# Nanobody design review: a RelE/ParE family toxin

The target was a type II toxin-antitoxin system RelE/ParE family toxin from Hyphomicrobiaceae, or possibly one domain of it.

Target sequence: MMRRDFALHPVARQDLVDAWLLVYRNDGEERADKLTARIEAFIRSLPEFPFIGRVHDQRRPGLRTCGVPGLDTATIVFRVAEERVTVLRIGYLGRNVASHIPEEAEAP

Starting nanobody (VHH): QVQLQESGGGLVQAGDSLRLSCAASGRSAPILARGWFRQAPGKEREFVAGIERIFGTTHYADFVKGRFTISRDNVKNTVYLQMNSLKPEDTAVYYCAALTQGEFTTSASDWAYWGQGTQVTVSS

The predicted pose of the binder on its target:
């Protein structure tokens, strides 16, 4: 099977910026960079393992959630389509991202 | 406040290369992106290249056409602009800038902190 493309929704990009800022304020720039690098590496790998985690909402086909291995404080909401995996939200330290999951990145 | 210091400018001949550096110091605001703008005499300041902290995403103005490369050294808190195949049209004062809030943008008015600039002069 051909590898799926990777996409990052603008809302998820902002989620990662917000996580970076939170850690920056509490623990400094080095710790913030390490956190976001771990999350970035993991989500870039999702096209290779698109069915990791669990189905998030059966009403929205392909919508899944998973944690980040080795980082129990982070949750990824992503959508698996035929040719693309799109990261839609990134929750950190229990931030409730499930209340709004954008639809503009869903493939037909 | 964030303090930005450019270095590496100078006088070179067309076809030469230069590497500009921008060291950031001071603790006052988070830096979400750093970029280079330039201003030639009588012209408006224009975006050249930028790099976002998240994902290391790079952005280039169309006139760069692969001649310039932006990169970052997180340990030294420094960004670099490698400028190859310089042309007389590249003659300008080059400014480093820092974006501290909002989405990435090429509009100079949205960038909060600026260095003093370094002169690049390319003779034919």
């Amino acid at each position: 099977m051909m590898r799926r493309d990777f996409a990052l929704h603008p809302v998820a990009r902002q989620d990662l910026v917000d996580a970076w800022l939170l850690v920056y304020r509490n623990d400094g720039e080095e710790r913030a960079d390490k956190l976001t690098a771990r999350i970035e590496a993991f989500i870039r790998s999702l096209p290779e393992f698109p069915f990791i985690g669990r189905v998030h909402d059966q009403r929205r086909p392909g919508l899944r959630t998973c944690g980040v291995p080795g980082l129990d404080t982070a949750t990824i909401v992503f959508r698996v389509a035929e040719e693309r995996v799109t990261v839609l939200r990134i929750g950190y330290l229990g931030r409730n991202v499930a209340s709004h999951i954008p639809e503009e990145a869903e493939a037909p | 406040q964030v303090q930005l210091q450019e270095s590496g400018g100078g006088l070179v001949q067309a076809g030469d290369s230069l590497r500009l550096s921008c060291a950031a110091s001071g603790r006052s605001a988070p830096i979400l992106a750093r970029g280079w703008f330039r201003q030639a005499p009588g012209k408006e300041r224009e975006f050249v290249a930028g790099i976002e902290r998240i994902f290391g995403t790079t952005h280039y103005a169309d006139f760069v056409k692969g001649r310039f490369t932006i990169s970052r050294d997180n340990v030294k808190n420094t960004v670099y602009l490698q400028m190859n195949s310089l042309k007389p049209e590249d003659t300008a004062v080059y400014y480093c800038a820092a974006l501290t809030q909002g989405e990435f943008t090429t509009s100079a008015s949205d960038w909060a902190y600026w260095g003093q600039g370094t002169q690049v002069t390319v003779s034919s």

Every structure and binding effect described here was predicted by computation, and none was measured. Residues are numbered sequentially along each chain, without an antibody numbering scheme.

The site was mostly helical. In the starting model, the binder's CDR1 loop placed Pro30 against target Trp20, Leu21 and Tyr24, and Leu32 against target Val17, Trp20 and Leu21. In CDR2, Arg53 lay on target Trp20 and formed salt bridges with Glu29 and Asp33, while Ile54 touched target Leu16, Val17, Trp20 and Thr36. Binder Phe55 occupied a pocket between the target's strand residue Leu8 and its helical residues Leu16, Glu40, Ile43 and Arg44.

Each round mutated the parent sequence, meaning the best design up to that point.

## The Leu8 pocket and the CDR1 loop

In round 1, Phe55Leu in CDR2 left computed binding about the same, and the parent sequence was kept. Phenylalanine had reached across the pocket and made a backbone hydrogen bond to target Glu40. The smaller leucine rested against Glu40 alone, without that bond. The contacts do not explain why so much could be shed at no clear cost.

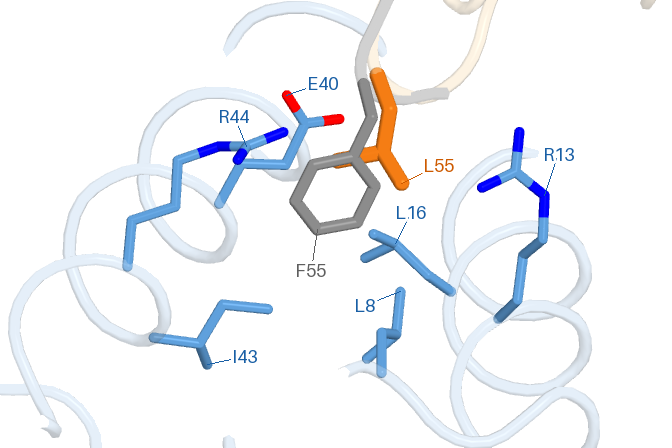
Phe55Leu, with the old side chain in gray, the new one in orange, and target residues including Leu8, Leu16 and Glu40 in blue. In every panel, a dashed line is a polar contact in that particular model; the text counts only contacts that most of the models share.

Round 2 tested Ile31Ala in CDR1, and computed binding went down. Isoleucine had only grazed target Trp20, and alanine made no lasting contact. Elsewhere, binder Pro30 lost target Leu21 and binder Ile54 lost target Val17. This suggests that the bulk of Ile31 helped position the residues that did meet the target.

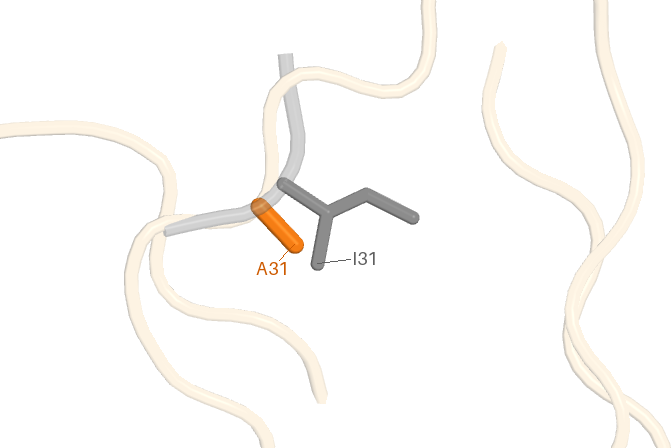
Ile31Ala, with no target residue near enough to be drawn.

With Phe55Arg in round 3, computed binding fell sharply. The complex could no longer be modelled reliably, so there were no new contacts to compare with those of the ring. A plausible reason is that arginine's charged tip was costly to bury among target Leu8, Leu16 and Ile43 and next to Arg44, even with Glu40 nearby.

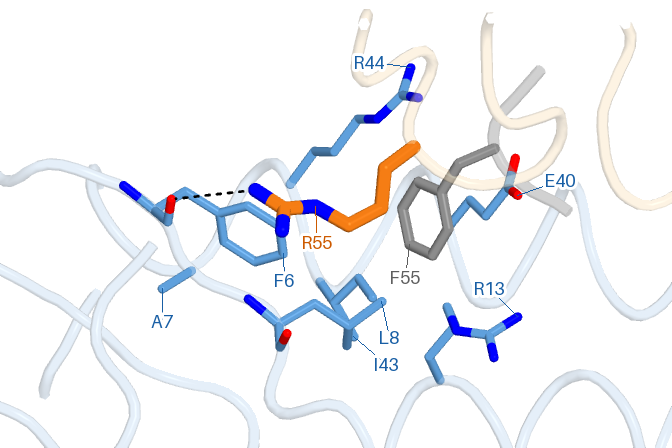
Phe55Arg, with target residues including Phe6, Leu8, Glu40 and Arg44.

Arg27Thr, the CDR1 mutation of round 4, made no real difference to computed binding and was not carried forward. Neither the long, charged arginine nor the short, polar threonine touched the target consistently, which fits a position at the margin of the interface.

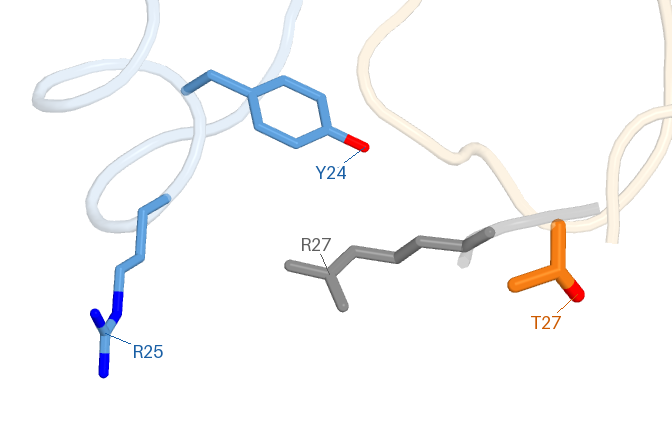
Arg27Thr, with target Tyr24 and Arg25.

Round 5 introduced Phe55Ile, and computed binding held level, leaving the parent sequence in place. Isoleucine retained target Leu8, Leu16 and Glu40 but gave up Ile43, Arg44 and the backbone hydrogen bond. Together with the leucine result, this implied that the pocket accepted several nonpolar shapes and did not require an aromatic ring.

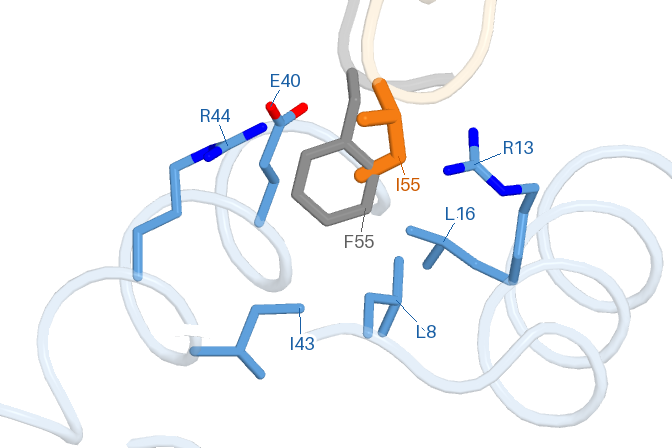
Phe55Ile, with target residues including Leu8, Leu16, Glu40 and Ile43.

In round 6, Phe55Met raised computed binding, and this design became the parent sequence. Methionine kept target Leu8, Glu40, Ile43 and Arg44, exchanged Leu16 for the strand residue Phe6, and made backbone hydrogen bonds to Arg44 as well as Glu40. Its flexible, unbranched side chain may have reached toward the strand while letting the backbone settle against the helix. The gain came even though binder Leu32 lost contact with target Leu21.

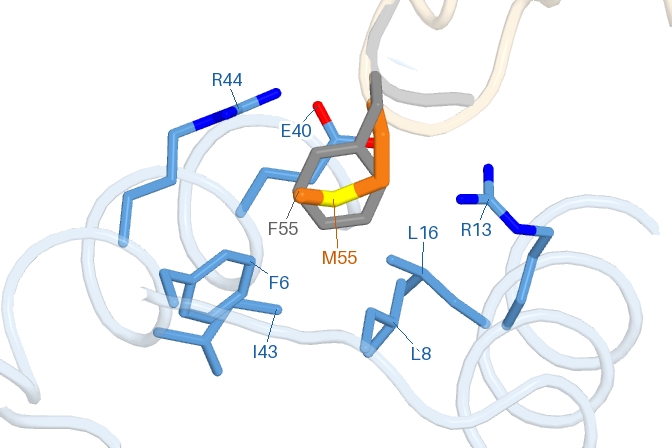
Phe55Met, with target residues including Phe6, Leu8, Glu40 and Arg44.

## The helical face from Arg13 to Tyr24

Round 7 combined Pro30Trp+Met55Gln+Thr57Asp, and computed binding dropped steeply. In the parent sequence, Pro30 had sat against target Trp20, Leu21 and Tyr24, Met55 had filled the pocket, and Thr57 in CDR2 had hydrogen bonded to target Arg13. The mutant had no trustworthy placement on the target. Extra bulk at position 30 or a polar amide in the pocket could each have contributed, but the three mutations could not be judged separately.

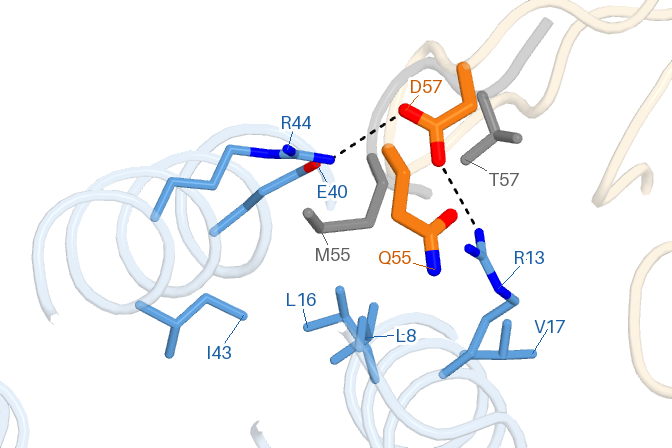
Met55Gln+Thr57Asp, with target residues including Leu8, Arg13 and Glu40.

Leu32Met+Glu52Trp+Ile54Trp lowered computed binding in round 8. In CDR1, position 32 shifted from target Trp20 to Val17 and Leu21. In CDR2, Trp52 leaned on target Arg13 where glutamate had formed a salt bridge, and Trp54 kept isoleucine's partners while adding target Glu40. Binder Met55 also lost target Leu8. The missing charge pair or crowding by two large rings might account for the decline, although no mutation was isolated.

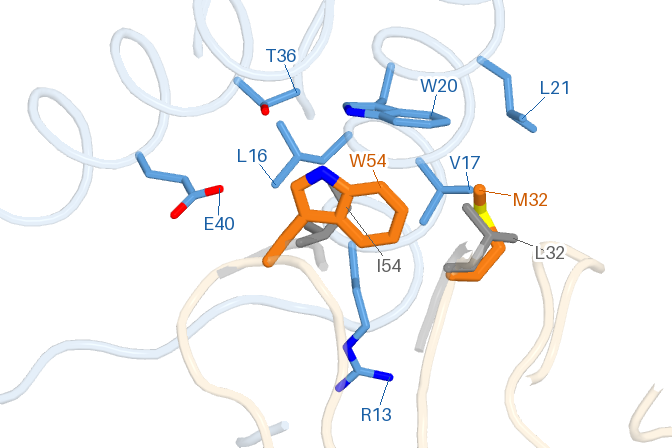
Leu32Met+Ile54Trp, with target residues including Val17, Trp20, Leu21 and Thr36.

Round 9 made the single mutation Pro30Tyr, which sent computed binding far down. Proline had nestled against target Trp20, Leu21 and Tyr24, whereas tyrosine found no stable partner. Binder Leu32 also came away from target Trp20, and binder Arg53 lost its packing against Glu29. Proline's compact ring and restricted backbone probably suited this aromatic patch, and the more distant losses suggest that tyrosine shifted how the binder sat.

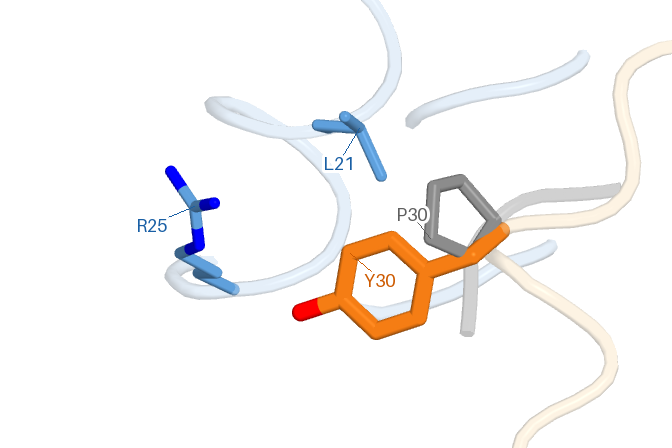
Pro30Tyr, with the old binder laid onto the new pose and target Leu21 and Arg25 drawn.

## CDR3 and the surroundings of Trp20

After Glu103Arg in round 10, computed binding was essentially unchanged, and the parent sequence stayed as it was. This CDR3 position made no persistent contact with the target as either residue, which probably explains why even a charge reversal mattered little.

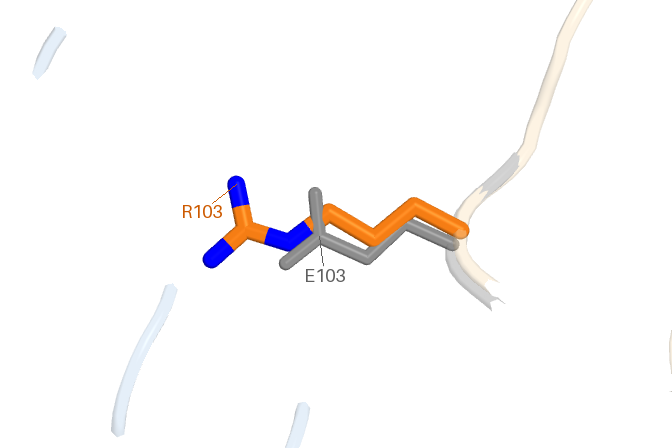
Glu103Arg, with no target residue within drawing distance.

Round 11 placed Arg53Pro in CDR2, and computed binding went down by a wide margin. Arginine had lain against target Trp20 and Glu29 and paired its positive charge with both Glu29 and Asp33, a natural match for an aromatic ring beside acids. Proline maintained none of this. Binder Met55 gained target Leu16 but lost its backbone hydrogen bond to Glu40, so proline may also have distorted the loop.

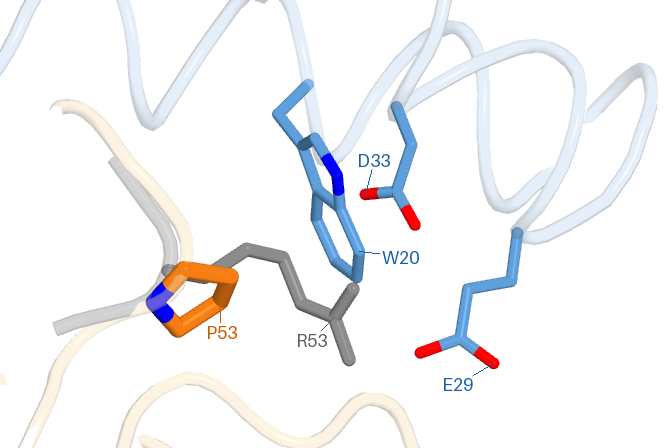
Arg53Pro, with target Trp20, Glu29 and Asp33.

For Arg27Phe+Pro30Arg+Met55Val in round 12, the result was a large fall in computed binding. Arg27 had only brushed target Tyr24, but Pro30 and Met55 had been seated on the aromatic patch and in the pocket, respectively. No dependable model of the new complex emerged. Losing proline was a reasonable suspect after round 9, though the short valine or the new phenylalanine could also have played a part.

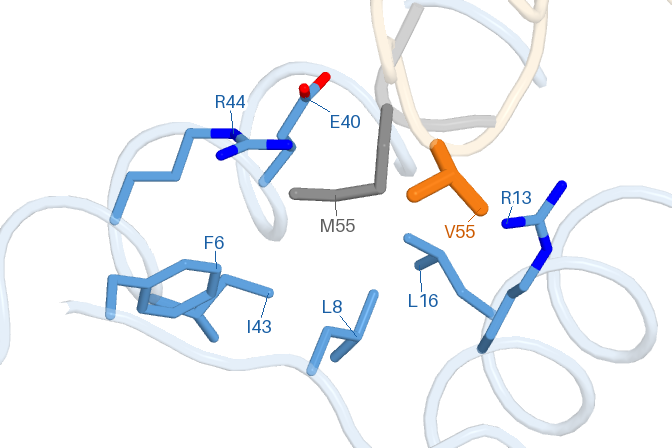
Met55Val, with target residues including Phe6, Leu8, Ile43 and Arg44.

Arg53Gly followed in round 13 and cut computed binding severely. Glycine removed the side chain that had joined target Trp20, Glu29 and Asp33, and the binder's placement became uncertain. Since rigid proline and flexible glycine both fared badly, the simplest inference was that the arginine side chain itself mattered.

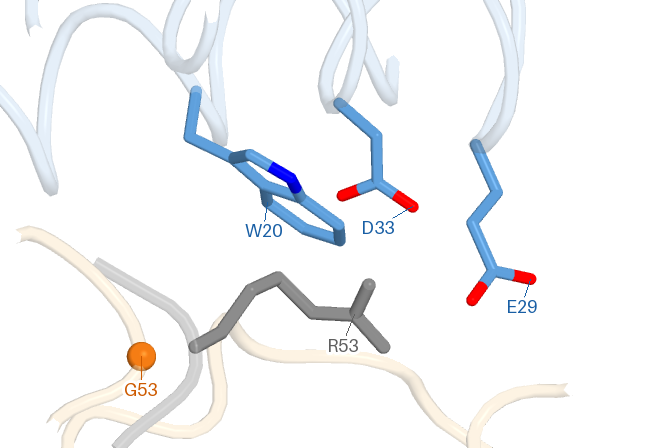
Arg53Gly, with target Trp20, Glu29 and Asp33.

## The three loops along the Arg13 helix

Round 14 brought together Glu52Arg+Ile54Leu+Glu103Arg, and computed binding went up, so all three passed into the parent sequence. Leu54 touched target Leu16, Val17, Trp20 and Thr36, just as isoleucine had, and Arg103 still had no regular partner. At position 52, the salt bridge to target Arg13 gave way to one arginine lying against another, with like charges close together. In CDR1, Ser28 and the backbone of Ala29 gained hydrogen bonds to target Tyr24, while Leu32 took over the contact with target Leu21 from Pro30.

The contacts at the mutated positions did not explain the rise. Arginines can stack despite their charge, and a small shift of the binder may have allowed the new CDR1 bonds. Glu103Arg had been neutral alone, which pointed toward the CDR2 pair, but neither member could be credited individually.

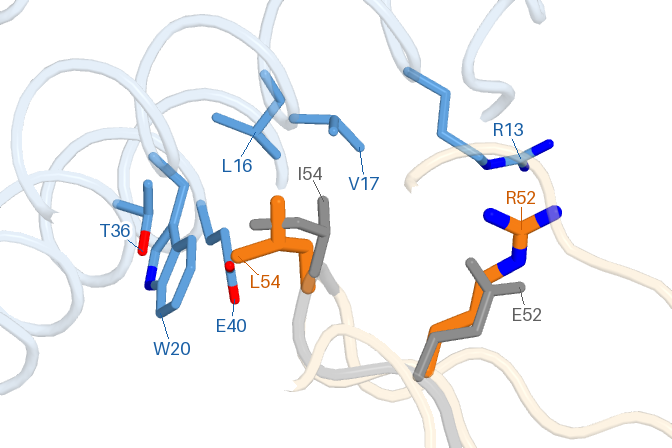
Glu52Arg+Ile54Leu, with target residues including Arg13, Leu16, Val17 and Trp20.

In round 15, Gly102Pro in CDR3 moved computed binding neither clearly up nor down, and it was not retained. Glycine had made only glancing contact with target Gln14 and Val17. Proline rested on target Leu21, and binder Leu32 picked up Val17, but this added nonpolar contact brought no evident benefit.

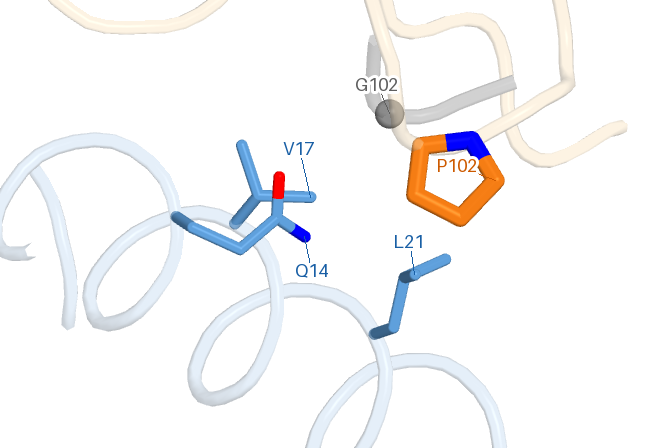
Gly102Pro, with target Gln14, Val17 and Leu21.

Ser28Asp+Arg52Phe+Arg53Thr, in round 16, drove computed binding steeply down. Asp28 lost serine's hydrogen bond to target Tyr24, Phe52 stayed against target Arg13, and Thr53 held none of arginine's contacts with target Trp20, Glu29 and Asp33. Binder Ala29 also lost its bond to Tyr24, and binder Leu32 slid from Trp20 and Leu21 to Val17. The earlier single mutations made the loss of Arg53 a likely contributor, without clearing the other two changes.

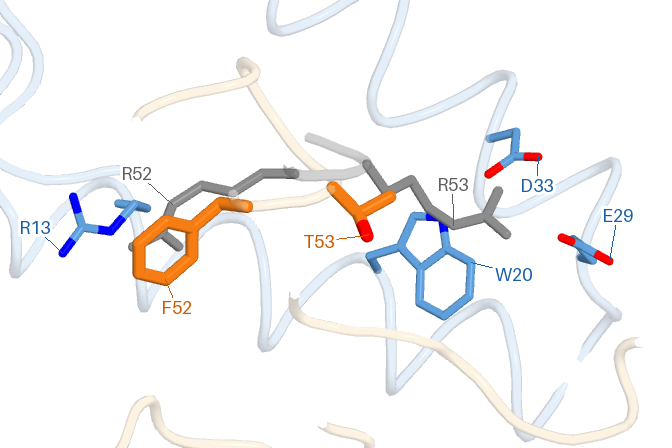
Arg52Phe+Arg53Thr, with target Arg13, Trp20, Glu29 and Asp33.

## CDR2 at the pocket and at Arg13

Round 17 tested Met55Gly, and computed binding fell a long way. In this parent sequence, methionine had touched target Phe6, Leu8, Leu16, Glu40, Ile43 and Arg44. Glycine kept only the backbone hydrogen bond to Glu40, losing the one to Arg44, and binder Ser28 lost its bond to target Tyr24. Leucine and isoleucine had been tolerated in the starting design without the Glu40 bond, so a sizeable nonpolar side chain appeared to matter more than that bond did.

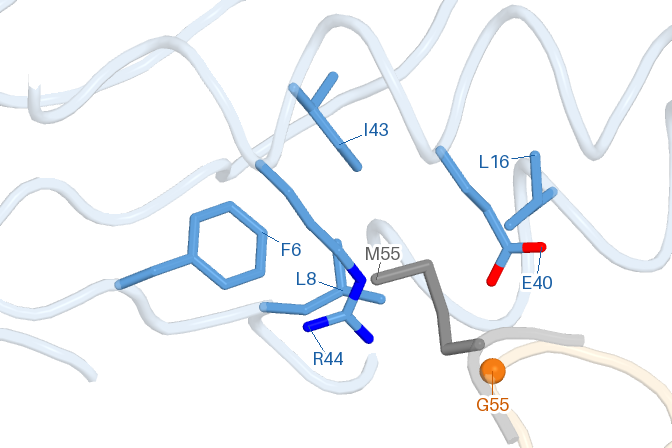
Met55Gly, with target Phe6, Leu8, Leu16, Glu40, Ile43 and Arg44.

With Arg52Trp in round 18, computed binding went down. Tryptophan still lay against target Arg13 and removed the pairing of like charges. Elsewhere, binder Leu32 gained target Val17, and the backbone of binder Ala29 lost its hydrogen bond to Tyr24. The bulky ring may have nudged the binder enough to disturb CDR1, outweighing any relief from repulsion.

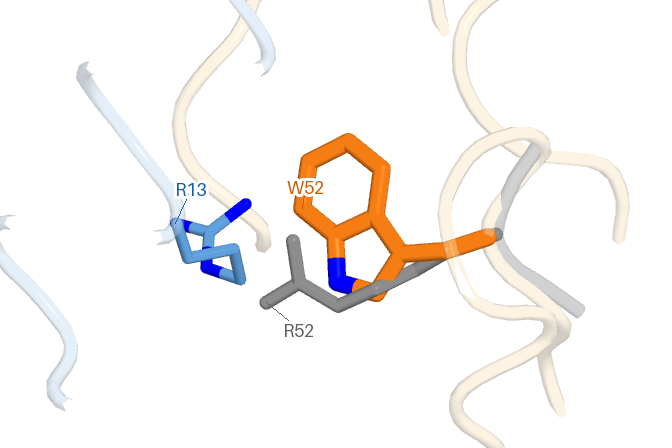
Arg52Trp, with target Arg13.

## The interface as a whole

The best design came from round 14 and carried Glu52Arg+Ile54Leu+Phe55Met+Glu103Arg. Its computed binding was far above that of the starting nanobody, and its interface was predicted with confidence.

Final sequence: QVQLQESGGGLVQAGDSLRLSCAASGRSAPILARGWFRQAPGKEREFVAGIRRLMGTTHYADFVKGRFTISRDNVKNTVYLQMNSLKPEDTAVYYCAALTQGRFTTSASDWAYWGQGTQVTVSS

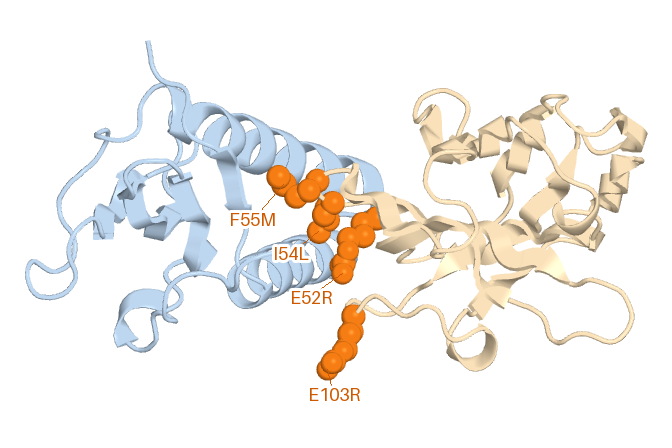
The whole final complex, with the target in pale blue, the binder in pale orange and the side chains that differ from the start as orange spheres.

The predictions favored an interface carried by CDR2 and supported by CDR1. Binder position 53 called for arginine, lying on target Trp20 and pairing with Glu29 and Asp33. Position 55 called for a substantial nonpolar side chain in the target's pocket around Phe6, Leu8 and Ile43, with methionine ahead of phenylalanine, leucine and isoleucine. Leucine or isoleucine at 54 covered target Leu16, Val17, Trp20 and Thr36. At 52, arginine did better than tryptophan, and a salt bridge to target Arg13 was not required.

In CDR1, the models favored proline at 30 against target Trp20 and Tyr24, with isoleucine at 31 as likely support. The best design also had Leu32 on target Trp20 and Leu21, and hydrogen bonds from Ser28 and Ala29 to target Tyr24. The single mutations at binder positions 27, 102 and 103 made little difference.

The changes to avoid, by these predictions, were replacing Arg53, putting arginine or glycine at 55, exchanging Pro30 for a large side chain, trimming Ile31 to alanine and placing tryptophan at 52.